# Designing a minibinder for a DUF1018 domain-containing protein

The target is a DUF1018 domain-containing protein from Eubacterium.

Target sequence: MPELSKSMTKRIYALAAVTGVLESGNKNDLLHNLVRGISGKDSVKALTGEEALQVIRKLEQLPKKPRKKQKKVEPPDPGAQPGMMSVPMQEKAWALIYELIDLDKKDGVPSRGTAGERMAGAIRKILYMDVELSDPFRWVDDEQAWLLIEQLKRYVSSRKAQRRKRQKGA

Starting minibinder: DDVDNMSPEELKEEAKELLEKAVRKLKKEKSPRRRRKIRFFIRQLEKVISLLENNPDDEDVLKHAKSFVRVMRRFQ

Modelled complex:
Amino acid sequence: MPELSKSMTKRIYALAAVTGVLESGNKNDLLHNLVRGISGKDSVKALTGEEALQVIRKLEQLPKKPRKKQKKVEPPDPGAQPGMMSVPMQEKAWALIYELIDLDKKDGVPSRGTAGERMAGAIRKILYMDVELSDPFRWVDDEQAWLLIEQLKRYVSSRKAQRRKRQKGA
Amino acid sequence: DDVDNMSPEELKEEAKELLEKAVRKLKKEKSPRRRRKIRFFIRQLEKVISLLENNPDDEDVLKHAKSFVRVMRRFQ
């Protein structure tokens, strides 16, 4: 399989800068959310060549932002907008979605789409919000985030309980 | 739908009407579970109204408000 090249890495960061999804020092900027949505990894450097190509394709579909506003959109995490979903909570929500995906794989359940599509579906079901796949938490405040996390935990717990029952009663 | 054609002011008035309806439902509702859900909707409507008041010209706010009002009208 092709490995991640320096050329691919440079292209990802160049596209991220041009589209305004890169925010230096913010592990939860839109670029890293995209990387997690495609690969489950927290770093561009950890991507395989195939994953990097998918990230590049997604970034190429985004509109370019020639204004400096691109750089300001992500850094005004002045207190993550007090009352808004924190970075740790965003990371937890992704971890729970990937745990559900892993449980489905173990049970042979057909894929329900990408991790991003599952997150957007969960947000729609739990919070009654339609969200963009590239920025699914933009309108999620801390109270909504707590509810989302709690309901995702319940989904995981229920799935694990079902597995225990099948193993026990089989 | 007619929500797509609403101005920011019309959206705000629709959200306020939905908020009043939710408050009336809360006063009648006795189930703790249903009361929590209604309070959740009330807080969401208050937030959307505030966003519209503070950002009447922001297209992303307007898009979000339209989507939310459309959903709330269906579940009221």
């Amino acid at each position: 399989m092709p490995e991640l090249s320096k050329s691919m890495t440079k292209r990802i960061y160049a596209l991220a800068a041009v589209t305004g999804v890169l925010e230096s020092g913010n592990k939860n900027d839109l670029l890293h959310n995209l990387v997690r949505g495609i690969s489950g990894k927290d770093s561009v450097k950890a991507l395989t060549g195939e994953e990097a190509l998918q990230v590049i394709r997604k970034l190429e579909q985004l509109p370019k932002k020639p204004r400096k506003k691109q750089k300001k959109v992500e850094p005004p995490d002045p207190g993550a907008q007090p009352g808004m979903m924190s970075v740790p909570m965003q990371e937890k929500a992704w971890a729970l979605i990937y745990e559900l995906i892993d449980l489905d794989k173990k049970d042979g359940v057909p894929s329900r789409g990408t991790a991003g599509e599952r997150m957007a579906g969960a947000i729609r079901k739990i919070l009654y919000m339609d969200v963009e796949l590239s920025d699914p938490f933009r309108w999620v405040d801390d109270e909504q985030a707590w509810l989302l996390i709690e309901q995702l935990k319940r989904y995981v717990s229920s799935r694990k309980a079902q597995r225990r029952k099948r193993q026990k009663g089989a | 739908d007619d929500v797509d054609n609403m101005s920011p002011e019309e959206l705000k008035e629709e959200a306020k009407e939905l908020l009043e309806k939710a408050v009336r439902k809360l006063k009648k509702e006795k189930s703790p579970r249903r009361r929590r859900k209604i309070r959740f909707f009330i807080r969401q409507l208050e937030k959307v109204i505030s966003l519209l008041e503070n950002n009447p010209d922001d297209e992303d706010v307007l898009k979000h408000a339209k989507s939310f009002v459309r959903v709330m009208r269906r579940f009221q």

Every structure and binding effect here comes from a prediction model, so each is a plausible guess and none is a measurement.

## The target's loops near Y128 and W139

Problem: What happens when the starting binder takes K37I in helix 2 and D60M in helix 3?

Solution: The pair is predicted to destabilize the complex. K37 only grazes the target's Y128, while D60 forms a salt bridge with the target's R138. Methionine cannot pair with that charge, a plausible cost, but the candidate has no reliable docking and either change could be responsible. The starting design remains the current lead.

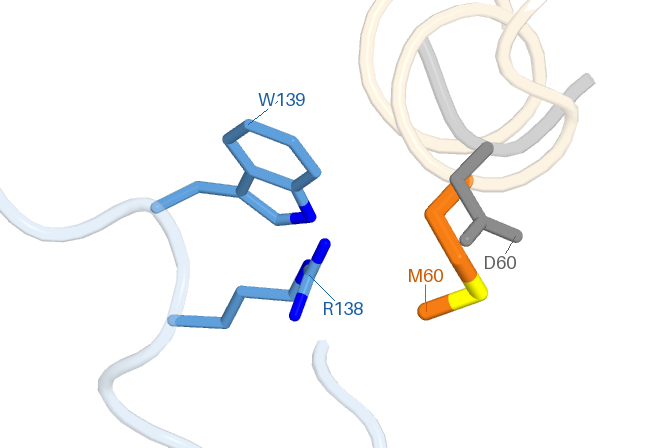
D60M near the target's R138 and W139, with the old side chain in gray, the new one in orange and target residues in blue. Here and below, any dashes link polar atoms that lie close in one sampled model; the text follows the consensus of the predictions, so the two can differ.

Problem: How does the binder fare with F41H in helix 2 and S67G in helix 3?

Solution: Predicted stability is about the same, and neither change is kept. F41 rests against the target's Y128, and S67 hydrogen-bonds to the target's D130. Histidine retains a ring and glycine removes the hydroxyl, but the new placement is too uncertain to explain the even result.

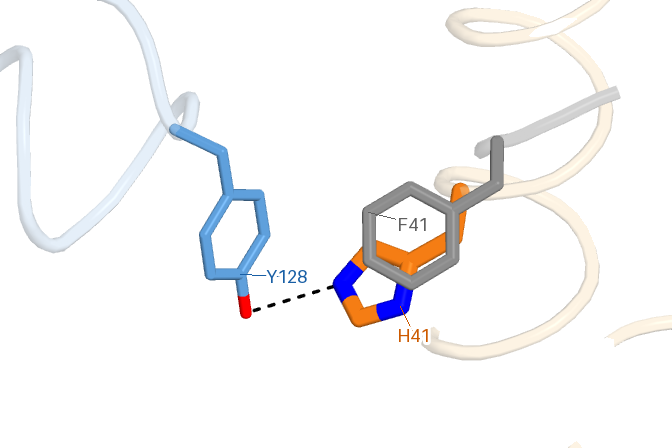
F41H beside the target's Y128.

Problem: What if the binder carries K37E together with H64R in helix 3?

Solution: This candidate is expected to be a weaker binder and is dropped. K37E reverses a charge at the edge of the interface. H64 lies against the target's M129 and W139, which may suit a compact ring better than a long, charged arginine. With no dependable model of the complex, that remains an inference.

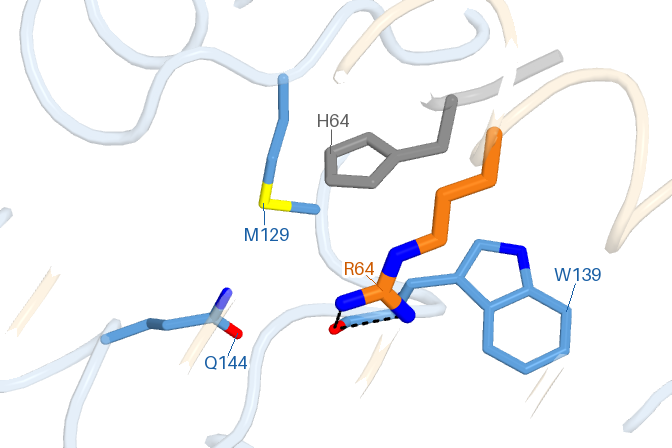
H64R among the target's M129, W139 and Q144.

## The far ends of binder helices 2 and 3

Problem: What follows from K47N in helix 2 and F75Y in helix 3?

Solution: Predicted stability hardly moves, so the current lead stays. N47 replaces the salt bridge to the target's D141 with a hydrogen bond, and Y75 meets the target's Y128 as phenylalanine does. The binder's F40 also reaches Y128, and its R33 no longer sits near the target's like-charged R154. Each change preserves a similar interaction, which may explain the tie.

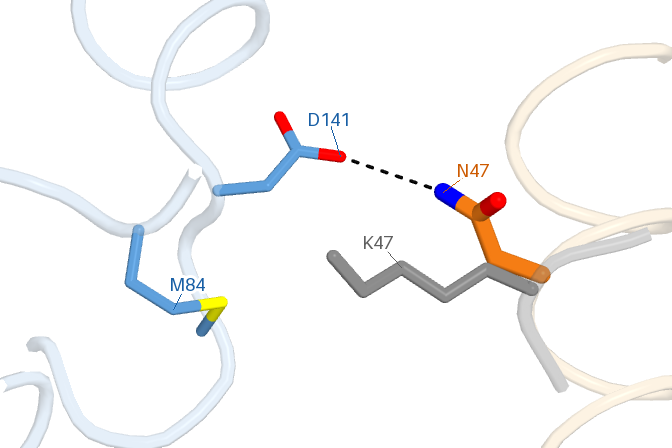
K47N with the target's M84 and D141.

Problem: What does L51R do on its own in helix 2?

Solution: It is predicted to destabilize the complex and is discarded. L51 leans on the target's W139, whereas the arginine candidate finds no convincing position on the target. A nonpolar side chain probably suits this spot beside the tryptophan better than a charged one.

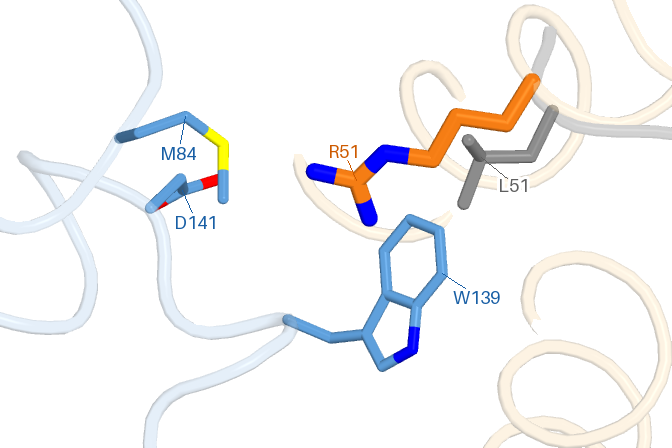
L51R near the target's M84, W139 and D141.

Problem: And R74K, near the end of helix 3?

Solution: The candidate is expected to bind about as well as the current lead, which it does not replace. Both residues are positive, and neither holds a steady contact with the target. The binder's R33 again leaves the vicinity of the target's R154, with no evident benefit.

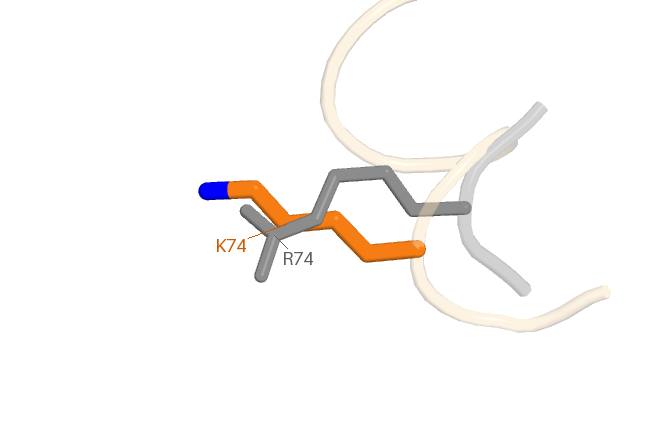
R74K, with no target residue close enough to be drawn.

Problem: What comes of V71T in helix 3?

Solution: This change is predicted to stabilize the complex, giving a new current lead. Threonine is about the size of valine and still sits against the target's Y128. Its hydroxyl may suit a partly polar environment, though no new hydrogen bond appears at this stage. The binder's R33 parts from the target's R154, but that also happens in candidates with no gain, so the contacts leave the improvement unexplained.

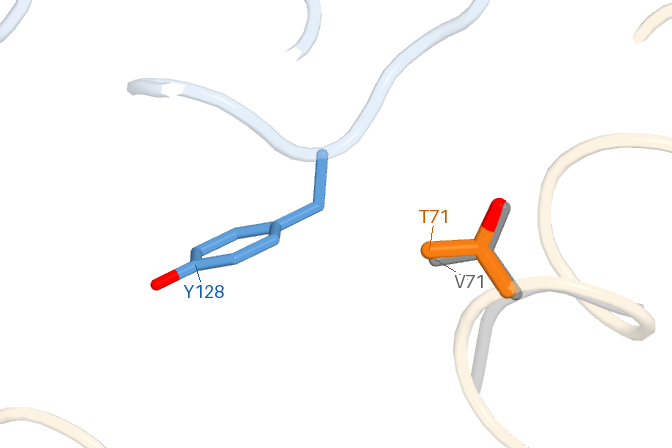
V71T against the target's Y128.

## The surface around the target's Y128, D141 and E143

Problem: How does the current lead respond to F40K and K47Y, both in helix 2?

Solution: A much weaker binder is expected, and both are rejected. F40 covers the target's L127, Q144 and L147. In this lead, K47 forms a salt bridge with the target's D141 and hydrogen-bonds to Q144 and the backbone of W139. The candidate has no trustworthy docking, perhaps because it puts charge on a largely hydrophobic patch while removing it from an acidic one.

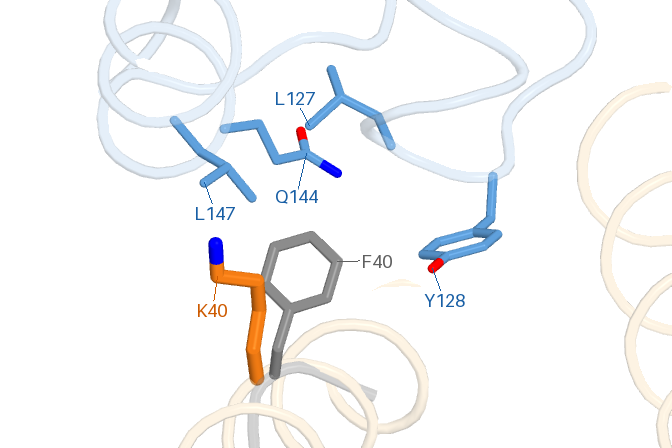
F40K near the target's L127, Y128, Q144 and L147, with the variant overlaid on the earlier design's pose.

Problem: What about K47I combined with D60A?

Solution: Together they are predicted to destabilize the complex severely and are not kept. Neither new side chain can form the old salt bridges, from K47 to the target's D141 and from D60 to the target's R138. No firm placement emerges. The earlier tie with N47 suggests that a small polar group can stand in for lysine, an option isoleucine lacks, although the two changes here cannot be separated.

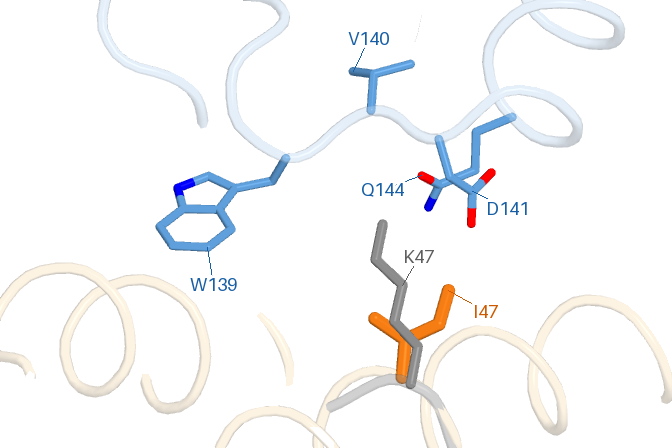
K47I near the target's W139, V140, D141 and Q144, with the variant superimposed on the earlier design's pose.

Problem: Where do L51M and F75Q leave the binder?

Solution: It is expected to be a weaker binder, so the current lead stands. L51 touches the target's W139 and F75 the target's Y128, while the new contacts are unresolved. Methionine stays nonpolar, but glutamine gives up the ring that the earlier Y75 preserves. That makes F75Q the likelier cause, without isolating it.

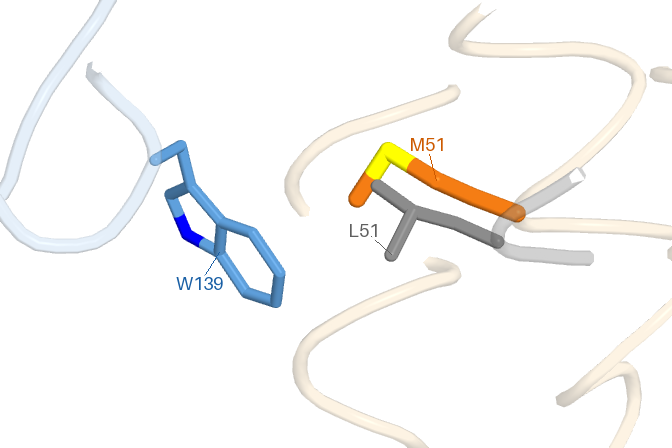
L51M beside the target's W139.

Problem: What is the effect of R43A in helix 2 with M72R in helix 3?

Solution: The predicted complex is strongly destabilized, and the pair is set aside. R43 lies along the target's E143 and forms a salt bridge with it, which alanine cannot do. M72R introduces charge where methionine meets the target's Y128. Either could matter, and the model settles on no clear arrangement.

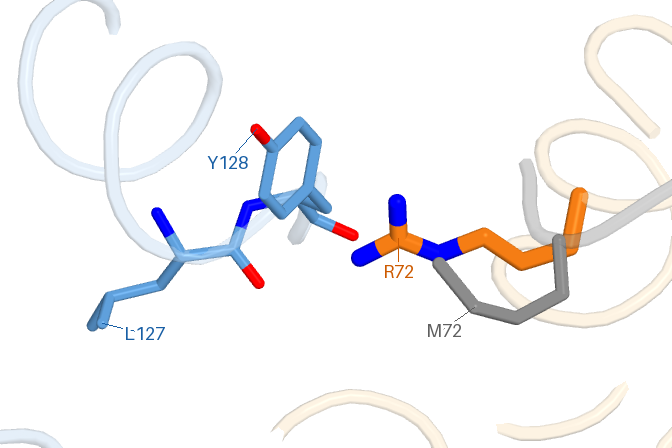
M72R near the target's L127 and Y128, with the variant overlaid on the earlier design's pose.

Problem: How do F41L and R43I, both in helix 2, compare with the current lead?

Solution: They are expected to make a far weaker binder and go no further. Leucine removes the ring that meets the target's Y128, and isoleucine removes the charge facing the target's E143. The docking is again uncertain. Both candidates lacking R43 fall sharply, which suggests its salt bridge matters, though each carries another change.

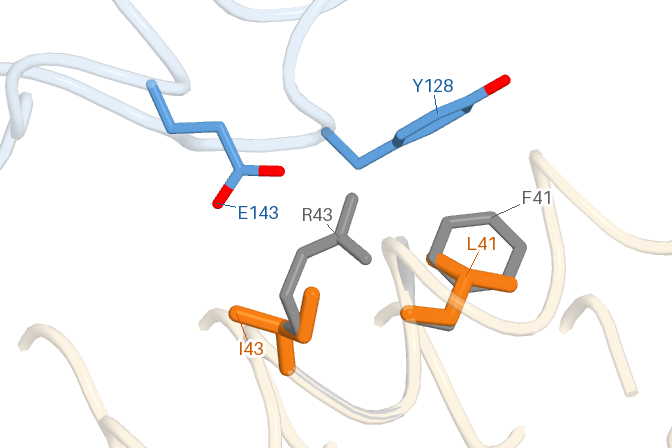
R43I and F41L near the target's E143 and Y128, with the variant superimposed on the earlier design's pose.

## The target's L127 and Q144, and the binder's periphery

Problem: What happens with L62F and F68Y, both in helix 3?

Solution: The pair is predicted to stabilize the complex greatly, and both enter the current lead. Position 62 has no lasting target contact before or after. F68 only brushes the target's Y128, but Y68 nestles against Y128 and M129 and hydrogen-bonds to Q144 and the backbone of L127. Its hydroxyl plausibly anchors the ring between these parts of the target.

Elsewhere, the binder's F40 gains contact with the target's Y128, T71 with R124, and K47 with E143 through a salt bridge. The binder's K37 lets go of Y128, and K47 of the W139 backbone.

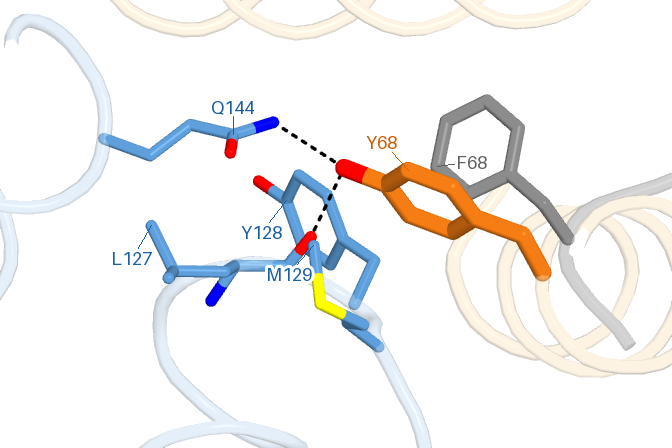
F68Y among the target's L127, Y128, M129 and Q144.

Problem: What do M6F, in a loop near the binder's start, and L51M do to this lead?

Solution: A stronger binder is expected, and both changes carry forward. Position 6 makes no steady target contact with either residue. In this lead L51 no longer reliably touches the target's W139, and the longer, flexible M51 restores that contact. This could explain the gain, but an indirect effect of M6F cannot be excluded.

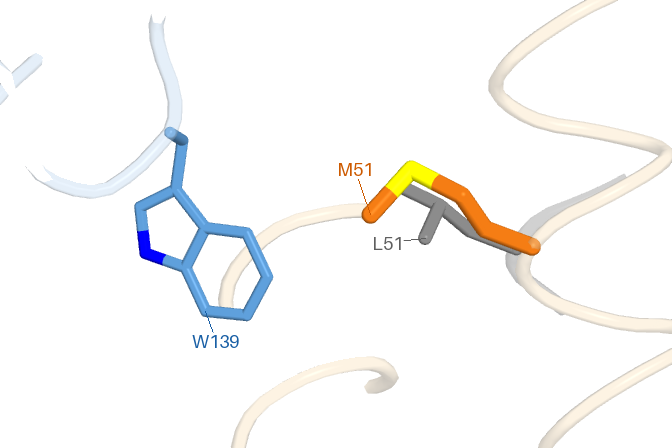
L51M next to the target's W139.

Problem: What if Y68F alone returns that position to phenylalanine?

Solution: The change is predicted to destabilize the complex greatly, so Y68 stays. Only a hydroxyl is removed, the group that hydrogen-bonds to the target's Q144 and L127 backbone, yet the binder no longer has a well-defined placement. Because F62 is still present, this points to the tyrosine as the main source of the earlier large gain.

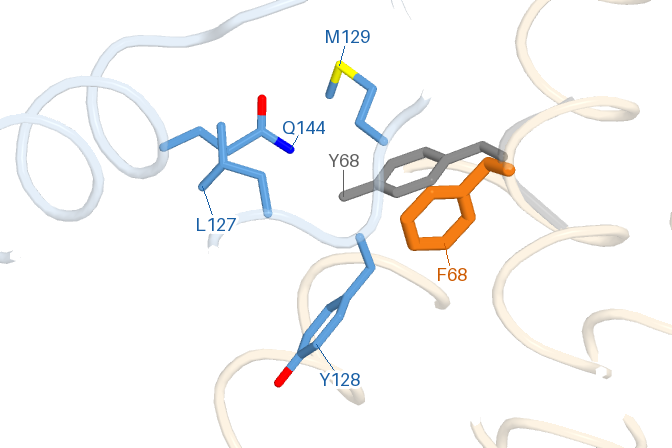
Y68F near the target's L127, Y128, M129 and Q144, with the variant overlaid on the earlier design's pose.

Problem: How does the binder do with Q44L in helix 2 and S67L in helix 3?

Solution: It is expected to be a much weaker binder, and neither is retained. Q44 touches and hydrogen-bonds to the target's Q144, while S67 now just skims the target's D130. Leucine offers no side-chain hydrogen bond at either site and adds nonpolar bulk beside an acid at 67. These are plausible costs, but the new contacts cannot be trusted.

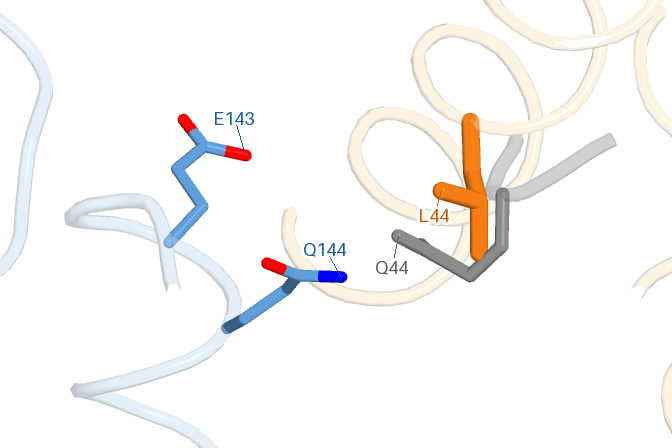
Q44L near the target's E143 and Q144.

Problem: What does the charge reversal R24E in helix 1 bring?

Solution: Predicted stability is essentially unchanged, and the current lead keeps R24. Neither residue makes a consistent target contact, so the charge here probably matters little to the interface.

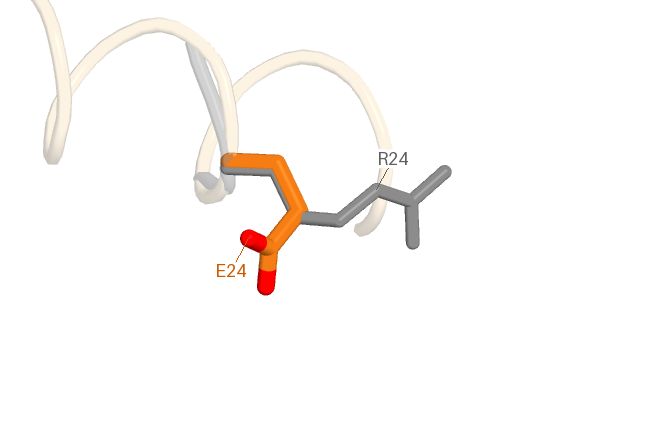
R24E, with the old binder laid onto the new pose and no target residue near enough to be drawn.

Problem: What results from Y68K and T71Y in helix 3?

Solution: The pair is predicted to destabilize the complex sharply and is not adopted. K68 keeps the hydrogen bond to the target's L127 backbone but loses Q144 and the packing on Y128 and M129. The binder's F40 also pulls away from the target's L127 and Y128.

In this lead, T71 hydrogen-bonds to the target's R124 and D130 and rests on R124 and Y128. Y71 keeps all this and adds packing on M129 and D130, while the binder's S67 gains hydrogen bonds to D130. These additions apparently cannot replace a ring at 68, although the bulk of Y71 may itself contribute to the loss.

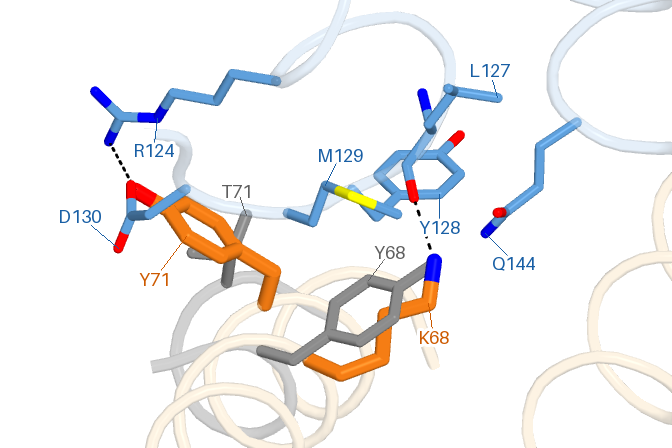
T71Y and Y68K among the target's R124, L127, Y128, M129, D130 and Q144.

## The whole interface

The best design carries M6F, L51M, L62F, F68Y and V71T. It is expected to be a far stronger binder than the starting design, and its interface is modelled with confidence.

Final minibinder: DDVDNFSPEELKEEAKELLEKAVRKLKKEKSPRRRRKIRFFIRQLEKVISMLENNPDDEDVFKHAKSYVRTMRRFQ

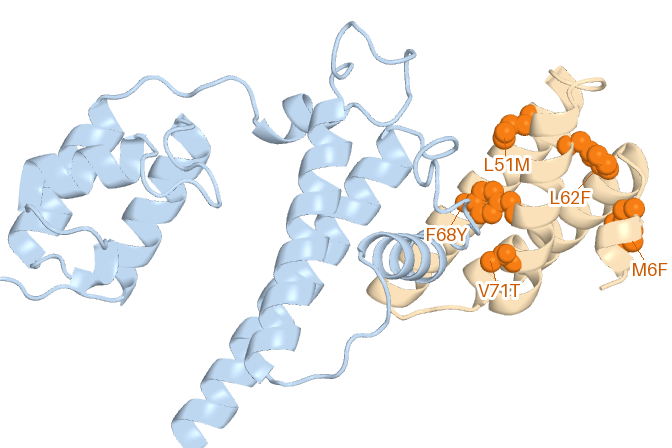
The final complex, with the target in pale blue, the binder in pale orange and side chains that differ from the start as orange spheres.

Most clearly, the predictions favor tyrosine at binder position 68, with its ring on the target's Y128 and M129 and its hydroxyl reaching Q144 and the L127 backbone. They also favor threonine over valine at 71, beside the target's R124 and D130, and a nonpolar residue such as methionine at 51, against W139.

The remaining preferences rest on paired changes or modelled contacts and are less certain. Binder rings at 40, 41 and 75 surround the target's Y128, with F40 extending to L127 and L147, while H64 and V61 help cover W139. Polar groups find matching partners: the binder's R43 with the target's E143, K47 with D141 and E143, D60 with R138, K63 with E132, and Q44 with Q144.

The predictions argue against losing the hydroxyl or ring at binder position 68 and against arginine at 51. More tentatively, they disfavor charged residues at 40, 64 and 72, loss of the ring at 75, and nonpolar replacements for the polar side chains at 43, 44, 47 and 60.